Interviewer: The target is a bacterial ribosomal-protein-alanine acetyltransferase: MEQRHNNRSFKKVIEKLKNDNIKYITATHDINNIASGEVMKKIGMHYKYSYEELWQPKNILVTFRMYQLNLDDNKSRVYDVYLNKYKKHFIEKI

The starting binder is a nanobody, numbered sequentially along its chain: QVQLQESGGGLVQPGGSLRLSCAASGTTIKYHTMGWYRQAPGKERELVASIFSDGGRLYAESVEGRFTISRDNVKNTLYLQMNSLKPEDTAMYYCRDYDTGSWGQGTQVTVSS

Backbone model:
């Protein structure tokens, strides 16, 4: 129920965000959470890059995929915060 | 001391080409994540292209297919080949080394008939 129907809910949310002048949205998921990645793609978000984050206190290395949807005229914007924040980044072919 | 020095900017007609260079000193960029940013007057600085430690490349959609980011590890230099230039590409272009946190001083690109 939740994941199969979330696409309609996200499309309504996206329409409301545009009406509220929100310029873009980003989402990330752990690479092992395939379902979240499929939802992001289904609602029209585009994969941009991957990065590694070190989780404390156990020093666990987690890999994230960053997706973005631009809602305004700047369709080419790329959210670069994680490129500036984390040391390890790469492009996956997904 | 890490320094990034951009060069290769200039005035060019629409449809023309330029190659920007970013010479790095005080660090070796071979395995760094590097990027090119640009800032047009009255606009925020925006990411144009990045090259990652494994050679993967990321482009802003507005430049994909027209711009190519690359590096020469012997010369320790990052490049941006810019083809099919448009007036919208007019901006100050900056080199970024994400690993060191360094920025270059910028080089101006002006695309105008």
């Amino acid at each position: 129920m939740e994941q199969r129907h979330n696409n309609r809910s996200f499309k309504k949310v996206i329409e409301k965000l545009k009406n509220d002048n929100i310029k873009y949205i980003t989402a990330t998921h752990d690479i092992n959470n395939i379902a979240s990645g499929e939802v992001m793609k289904k609602i029209g978000m585009h994969y941009k890059y991957s990065y590694e984050e070190l989780w404390q206190p156990k020093n666990i290395l987690v890999t994230f995929r960053m997706y973005q949807l631009n809602l305004d005229d700047n369709k080419s914007r790329v959210y670069d915060v994680y490129l500036n924040k984390y040391k390890k980044h790469f492009i996956e072919k997904i | 001391q890490v320094q990034l020095q951009e060069s290769g900017g200039g005035l060019v007609q629409p449809g023309g080409s330029l190659r920007l260079s970013c010479a790095a000193s005080g660090t070796t960029i071979k395995y760094h994540t590097m990027g090119w940013y640009r800032q047009a007057p009255g606009k925020e600085r925006e990411l144009v292209a990045s090259i990652f430690s494994d050679g993967g490349r990321l482009y802003a959609e507005s430049v994909e297919g027209r711009f190519t980011i690359s590096r020469d590890n012997v010369k320790n230099t990052l490049y941006l080949q810019m083809n099919s230039l448009k007036p919208e590409d007019t901006a100050m272009y900056y080199c970024r080394d994400y690993d060191t946190g360094s920025w270059g001083q910028g080089t101006q690109v002006t695309v105008s008939s």

Where do they meet?

Designer: On target loops spanning Asn74 to Ile91, with helical Leu83 and Asn84 and strand residues Lys48 and Tyr49. The nanobody uses all three CDR loops and its framework. Every structure and outcome here is computed, with no assay behind it. Each variant is compared with the parent, the best design so far.

Interviewer: What about threonine 33 to serine in CDR1, with aspartate 54 to glutamine in CDR2?

Designer: Thr33 hydrogen-bonds to and rests against target His89, while Asp54 grazes target Phe90. The variant scores above the start and becomes the parent. Ser33 keeps both contacts. Gln54 lies against target Lys88, His89 and Phe90, and binder residues 54 and 55 form backbone hydrogen bonds with target His89 and Ile91. That closer fit may help, though neither mutation is isolated.

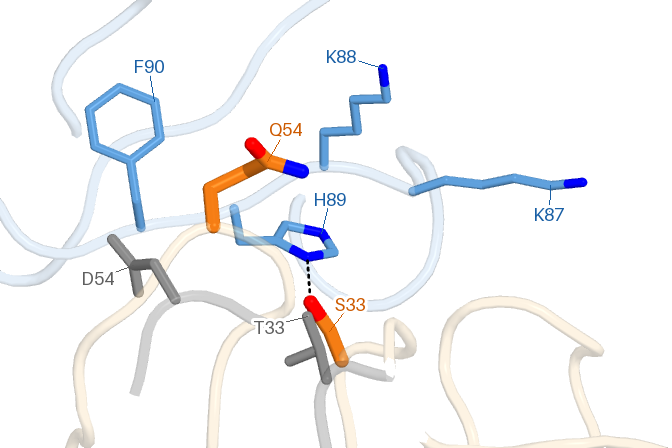
Threonine 33 to serine and aspartate 54 to glutamine near target Lys87 to Phe90, with old side chains gray, new ones orange and the target blue. Dashes in these pictures mark polar contacts in a single prediction; a bond that most other predictions lack is treated as absent in the text.

Interviewer: And serine 33 to glycine with leucine 58 to threonine?

Designer: Ser33 bonds to target His89; Leu58, in CDR2, brushes target Lys48, Tyr49, Val78 and Ile91. The pair is predicted to be harmless, and the parent stays. Gly33 loses its bond, but Thr58 meets target Ile91 and binder Glu44 pairs with target Arg77. Gains and losses may cancel.

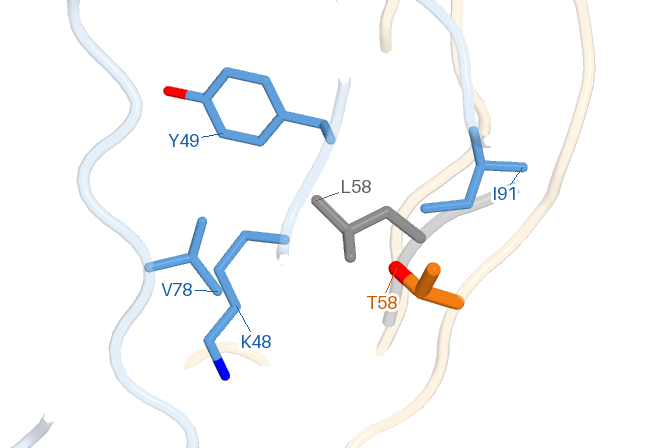
Leucine 58 to threonine beside target Lys48, Tyr49, Val78 and Ile91.

Interviewer: Glycine 55 to aspartate, in CDR2?

Designer: Gly55 bonds to target Ile91, backbone to backbone. The mutation is predicted to stabilize the complex and is kept. Yet Asp55 makes no lasting contact, and binder Gln54 loses its hold on target Lys88 and His89. The contacts don't explain the gain.

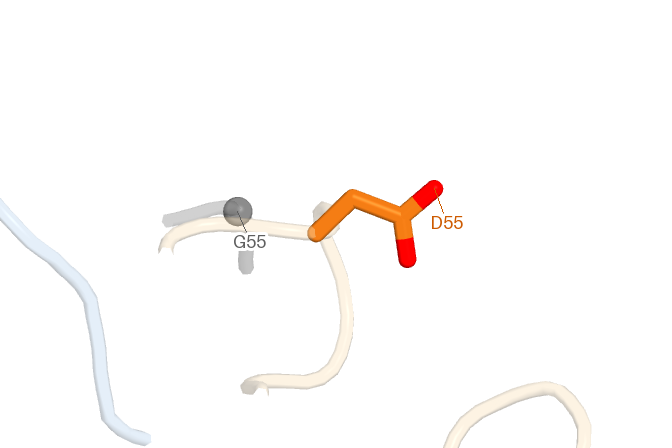
Glycine 55 to aspartate, with no target residue near enough to draw.

Interviewer: What does serine 33 to glycine do alone?

Designer: Ser33 still bonds to and leans on target His89. This variant scores below the parent. Glycine has no hydroxyl to offer the histidine ring, and the lost contact probably costs something here, although the earlier pairing with Thr58, on another parent, tolerates it.

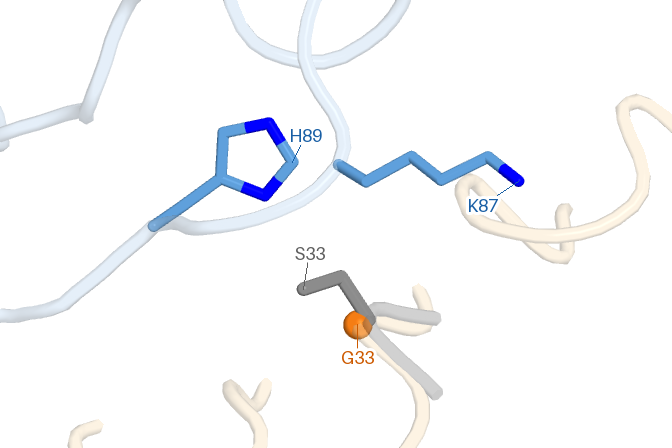
Serine 33 to glycine near target Lys87 and His89.

Interviewer: In CDR3, tyrosine 98 to phenylalanine with aspartate 99 to threonine?

Designer: Tyr98 sits against target Leu83 and Asn84, and Asp99 skims target Lys87. Together they are predicted to be very harmful. The nanobody shifts, and neither new residue holds a contact. This pair can't tell us whether the tyrosine's hydroxyl matters.

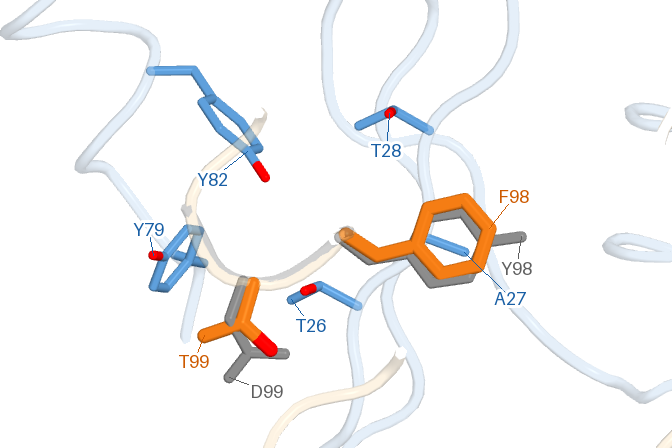
Tyrosine 98 to phenylalanine and aspartate 99 to threonine, with the old binder laid onto the new pose, near target Thr26, Ala27, Thr28, Tyr79 and Tyr82.

Interviewer: Phenylalanine 52 to leucine?

Designer: Phe52, in CDR2, nestles among target Tyr49, Leu83, His89, Phe90 and Ile91. The swap is predicted to destabilize the complex. Leu52 keeps the others but misses Tyr49, suggesting that this largely hydrophobic patch favors a broad ring.

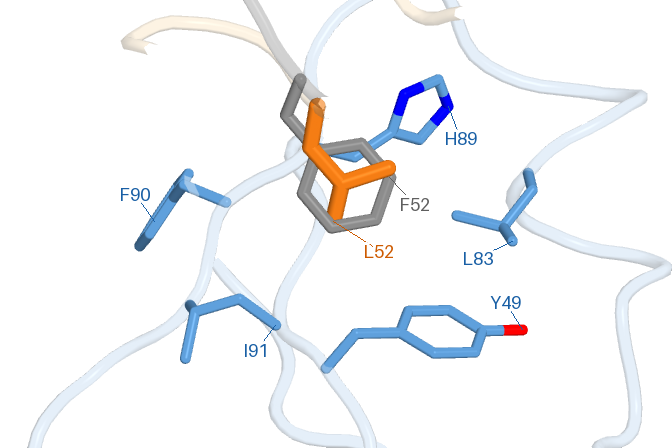
Phenylalanine 52 to leucine among target Tyr49, Leu83, His89, Phe90 and Ile91.

Interviewer: How about phenylalanine 52 to methionine with leucine 58 to asparagine?

Designer: Phe52 fills that patch, and Leu58 lightly touches its edge. The variant scores far below the parent, with no reliable placement on the target. Losing a rigid ring and a nonpolar neighbor may be too much, but their shares are unknown.

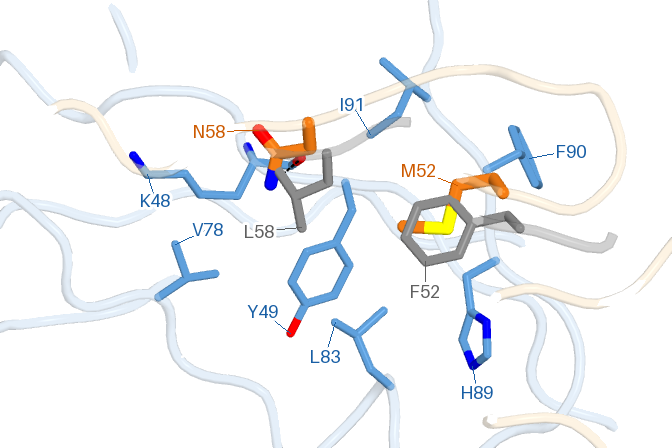
Phenylalanine 52 to methionine and leucine 58 to asparagine near target Lys48, Tyr49, Leu83, Phe90 and Ile91.

Interviewer: Arginine 96 to asparagine with tyrosine 98 to arginine?

Designer: Both address the target helix from CDR3: Arg96 hydrogen-bonds to Asn84, and Tyr98 covers Leu83 and Asn84. The pair is predicted to destabilize the complex greatly. The shorter Asn96 hardly reaches target Asn84, and Arg98 keeps only Leu83, so the grip on the helix seems loosened.

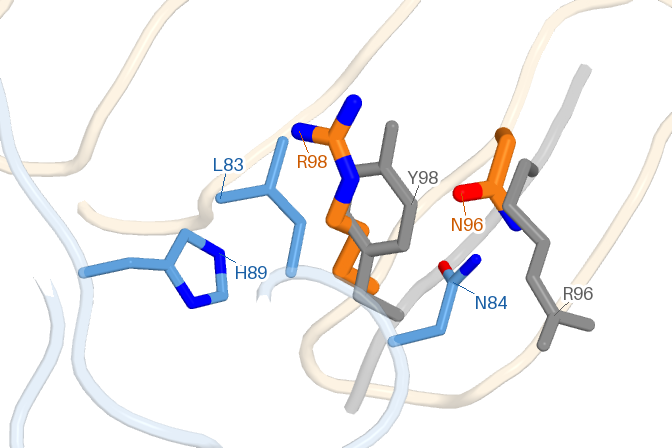
Arginine 96 to asparagine and tyrosine 98 to arginine beside target Leu83, Asn84 and His89.

Interviewer: And tyrosine 98 to arginine by itself?

Designer: That replaces just the ring on target Leu83 and Asn84, and it scores far below the parent. Arg98 touches target Leu83 and His89 but leaves Asn84, while binder Phe52 loses target Tyr49. A flexible, charged chain apparently substitutes poorly for the ring, which could account for the previous result too.

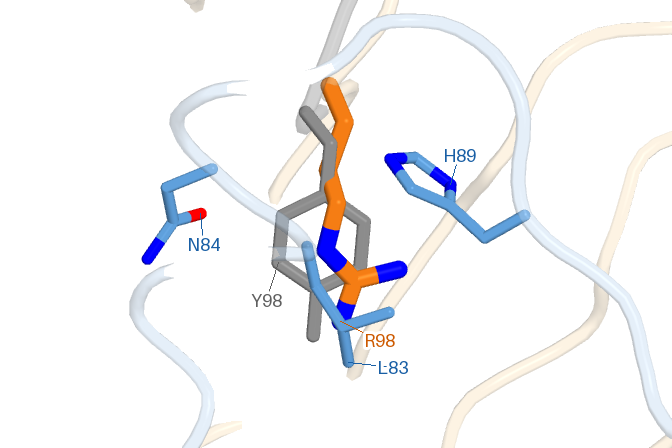
Tyrosine 98 to arginine beside target Leu83, Asn84 and His89.

Interviewer: Phenylalanine 52 to histidine with tyrosine 98 to methionine?

Designer: These two rings share target Leu83, with Phe52 spanning the hydrophobic patch. Replacing both is predicted to be very harmful. The binder moves. His52 hydrogen-bonds to target His89 but gives up Tyr49 and Leu83, and Met98 retains only Leu83. One new polar bond probably can't repay the lost packing.

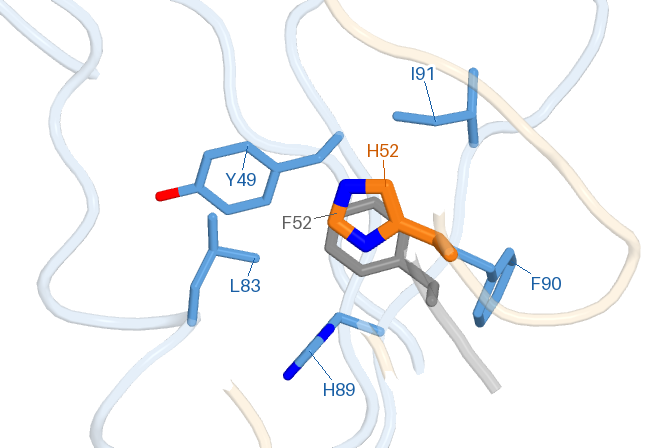
Phenylalanine 52 to histidine among target Tyr49, Leu83, His89, Phe90 and Ile91.

Interviewer: What about aspartate 99 to threonine alone?

Designer: Asp99 only skims target Lys87. The variant scores far below the parent and has no dependable pose. So faint a contact doesn't explain that; threonine's branching might distort CDR3. This mutation could also account for the earlier result with Phe98.

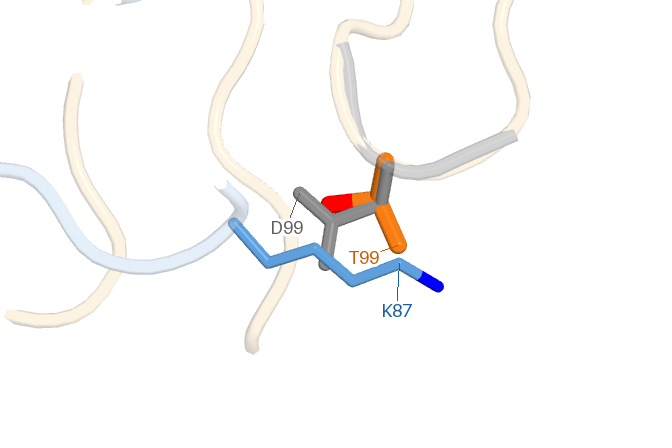
Aspartate 99 to threonine near target Lys87, with the variant laid onto the parent's pose.

Interviewer: Leucine 58 to proline?

Designer: Leu58 brushes target Lys48, Tyr49, Val78, Leu83 and Ile91. Proline is predicted to be harmful. It settles on target Ile91, and despite new bonds elsewhere, binder Ser62 and Arg96 lose theirs to target Ser76 and Asn84. Its constrained backbone may reseat the nanobody.

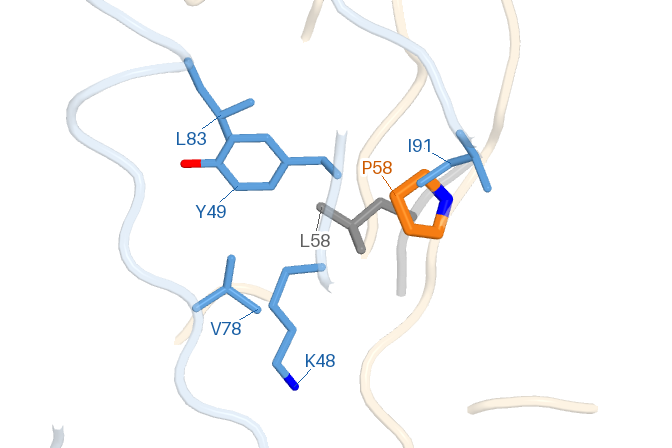
Leucine 58 to proline near target Lys48, Tyr49, Val78, Leu83 and Ile91.

Interviewer: Arginine 96 to lysine with tyrosine 98 to arginine?

Designer: Arg96 bonds to target Asn84, and Tyr98 lies on Leu83 and Asn84. This variant scores far below the parent. Lys96 keeps the charge but loses the bond, and Arg98 holds only target Leu83. Since Arg98 alone fares similarly, lysine's own effect is unclear.

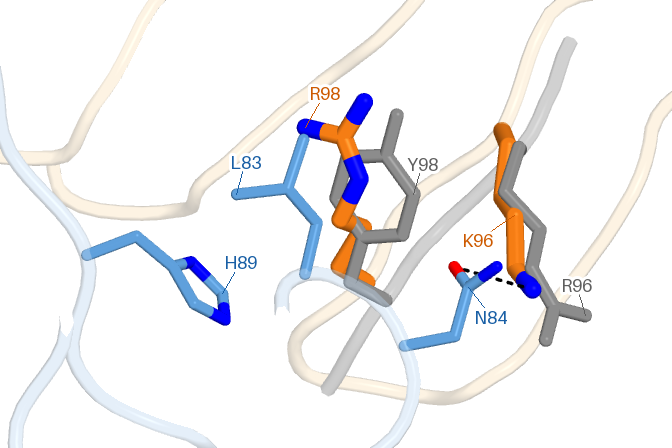
Arginine 96 to lysine and tyrosine 98 to arginine beside target Leu83, Asn84 and His89.

Interviewer: Serine 53 to aspartate, in CDR2, with aspartate 99 to asparagine?

Designer: Ser53 grazes target His89, and Asp99 target Lys87. The pair is predicted to be helpful and becomes the parent. Asn99 hydrogen-bonds to the backbone of target Lys87, plausibly because its amide can donate where aspartate cannot. Asp53 brings negative charge near target Lys88 and His89, touching them lightly. Either mutation could be responsible.

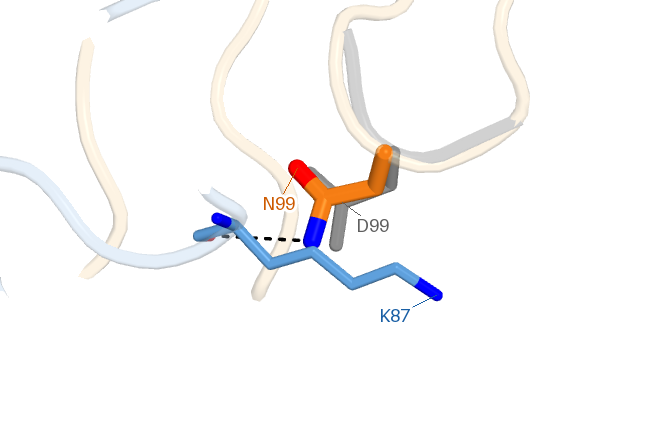
Aspartate 99 to asparagine beside target Lys87.

Interviewer: Arginine 57 to methionine?

Designer: Arg57, in CDR2, just reaches target Ile91. The variant scores level with the parent, which stays. Met57 makes the same faint contact, so the charge seems dispensable, though binder Leu58 slips off target Tyr49.

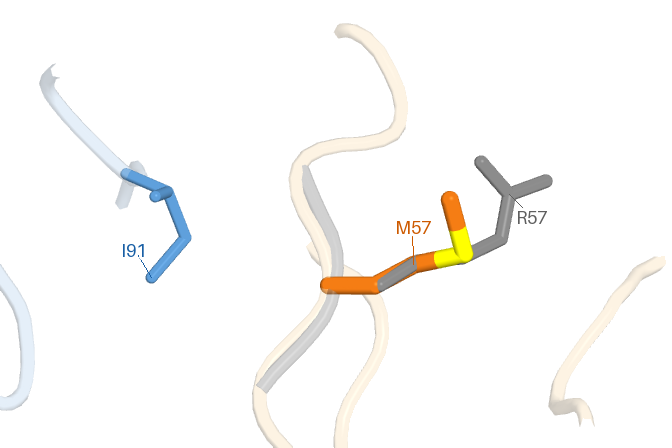
Arginine 57 to methionine beside target Ile91.

Interviewer: Aspartate 53 to histidine with tyrosine 98 to valine?

Designer: Asp53 skirts target Lys88 and His89, while Tyr98 covers Leu83 and Asn84. A large destabilization is predicted, with no trustworthy pose. Valine may be too short to cover the helix, but His53 could contribute.

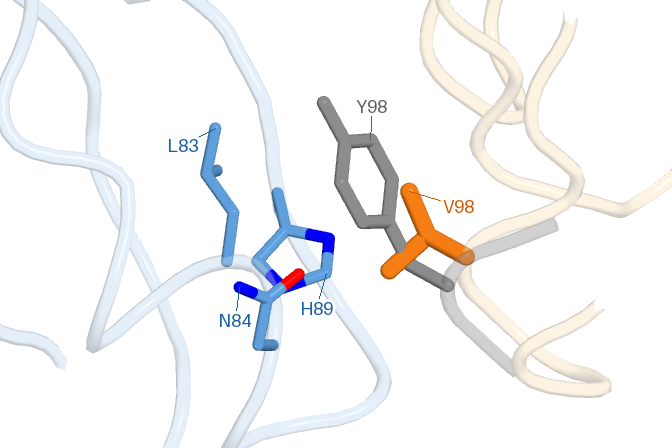
Tyrosine 98 to valine near target Leu83, Asn84 and His89.

Interviewer: Serine 50 to leucine with leucine 58 to glutamine?

Designer: Ser50, in CDR2, grazes target Leu83, and Leu58 now rests on target Lys48 and Tyr49. The variant scores far below the parent. Leu50 presses on target Leu83 and Gln58 bonds to the backbone of Lys48, but binder Glu61 and Ser62 lose backbone bonds to target Ser76. Added bulk might displace the framework, though neither mutation is isolated.

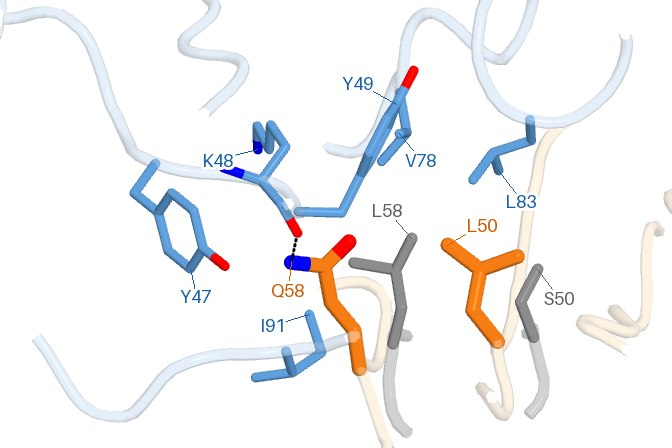
Serine 50 to leucine and leucine 58 to glutamine near target Lys48, Tyr49, Val78 and Leu83.

Interviewer: Phenylalanine 52 to valine?

Designer: Phe52 still spans target Tyr49, Leu83, His89, Phe90 and Ile91. Valine is predicted to be very harmful, leaving the binder's position uncertain. It is smaller than leucine and presumably fills even less of the patch.

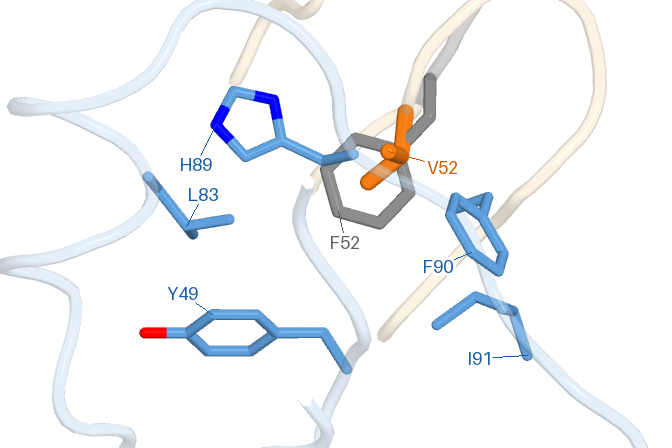
Phenylalanine 52 to valine near target Tyr49, Leu83, His89, Phe90 and Ile91, with the variant laid onto the parent's pose.

Interviewer: Which design is best overall?

Designer: The one carrying Ser33, Asp53, Gln54, Asp55 and Asn99. It scores far above the start, with a confidently predicted interface: QVQLQESGGGLVQPGGSLRLSCAASGTTIKYHSMGWYRQAPGKERELVASIFDQDGRLYAESVEGRFTISRDNVKNTLYLQMNSLKPEDTAMYYCRDYNTGSWGQGTQVTVSS

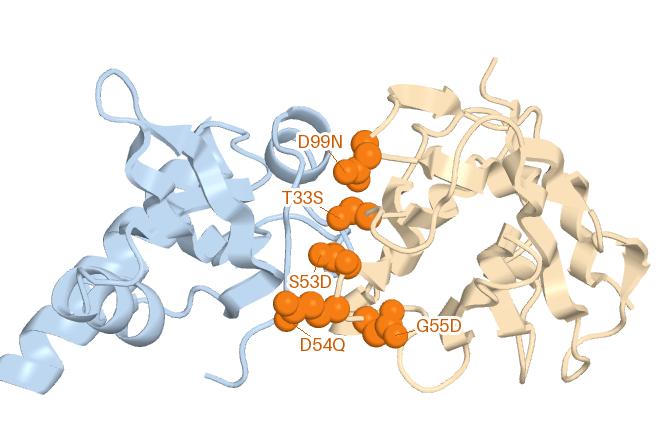
The final complex, with the target pale blue, the binder pale orange and side chains that differ from the start as orange spheres.

Interviewer: What does this target want from a binder?

Designer: The predictions favor phenylalanine at binder position 52, filling the patch from target Tyr49 to Ile91, and tyrosine at 98 against target Leu83 and Asn84. Around these rings they favor a small hydroxyl at 33 for target His89 and, less certainly, arginine at 96 for Asn84, asparagine at 99 for the Lys87 backbone, and leucine at 58 on Lys48 and Tyr49.

The framework carries contacts too: Tyr37 with target Asp80, Leu47 with Val78, Glu61 in a salt bridge with Lys48, and Glu61 and Ser62 with Ser76. The best design has aspartates at binder positions 53 and 55, though contacts don't show why, and 57 tolerates methionine. The predictions argue against smaller aliphatic residues at 52, arginine at 98, threonine at 99, proline at 58 and glycine alone at 33.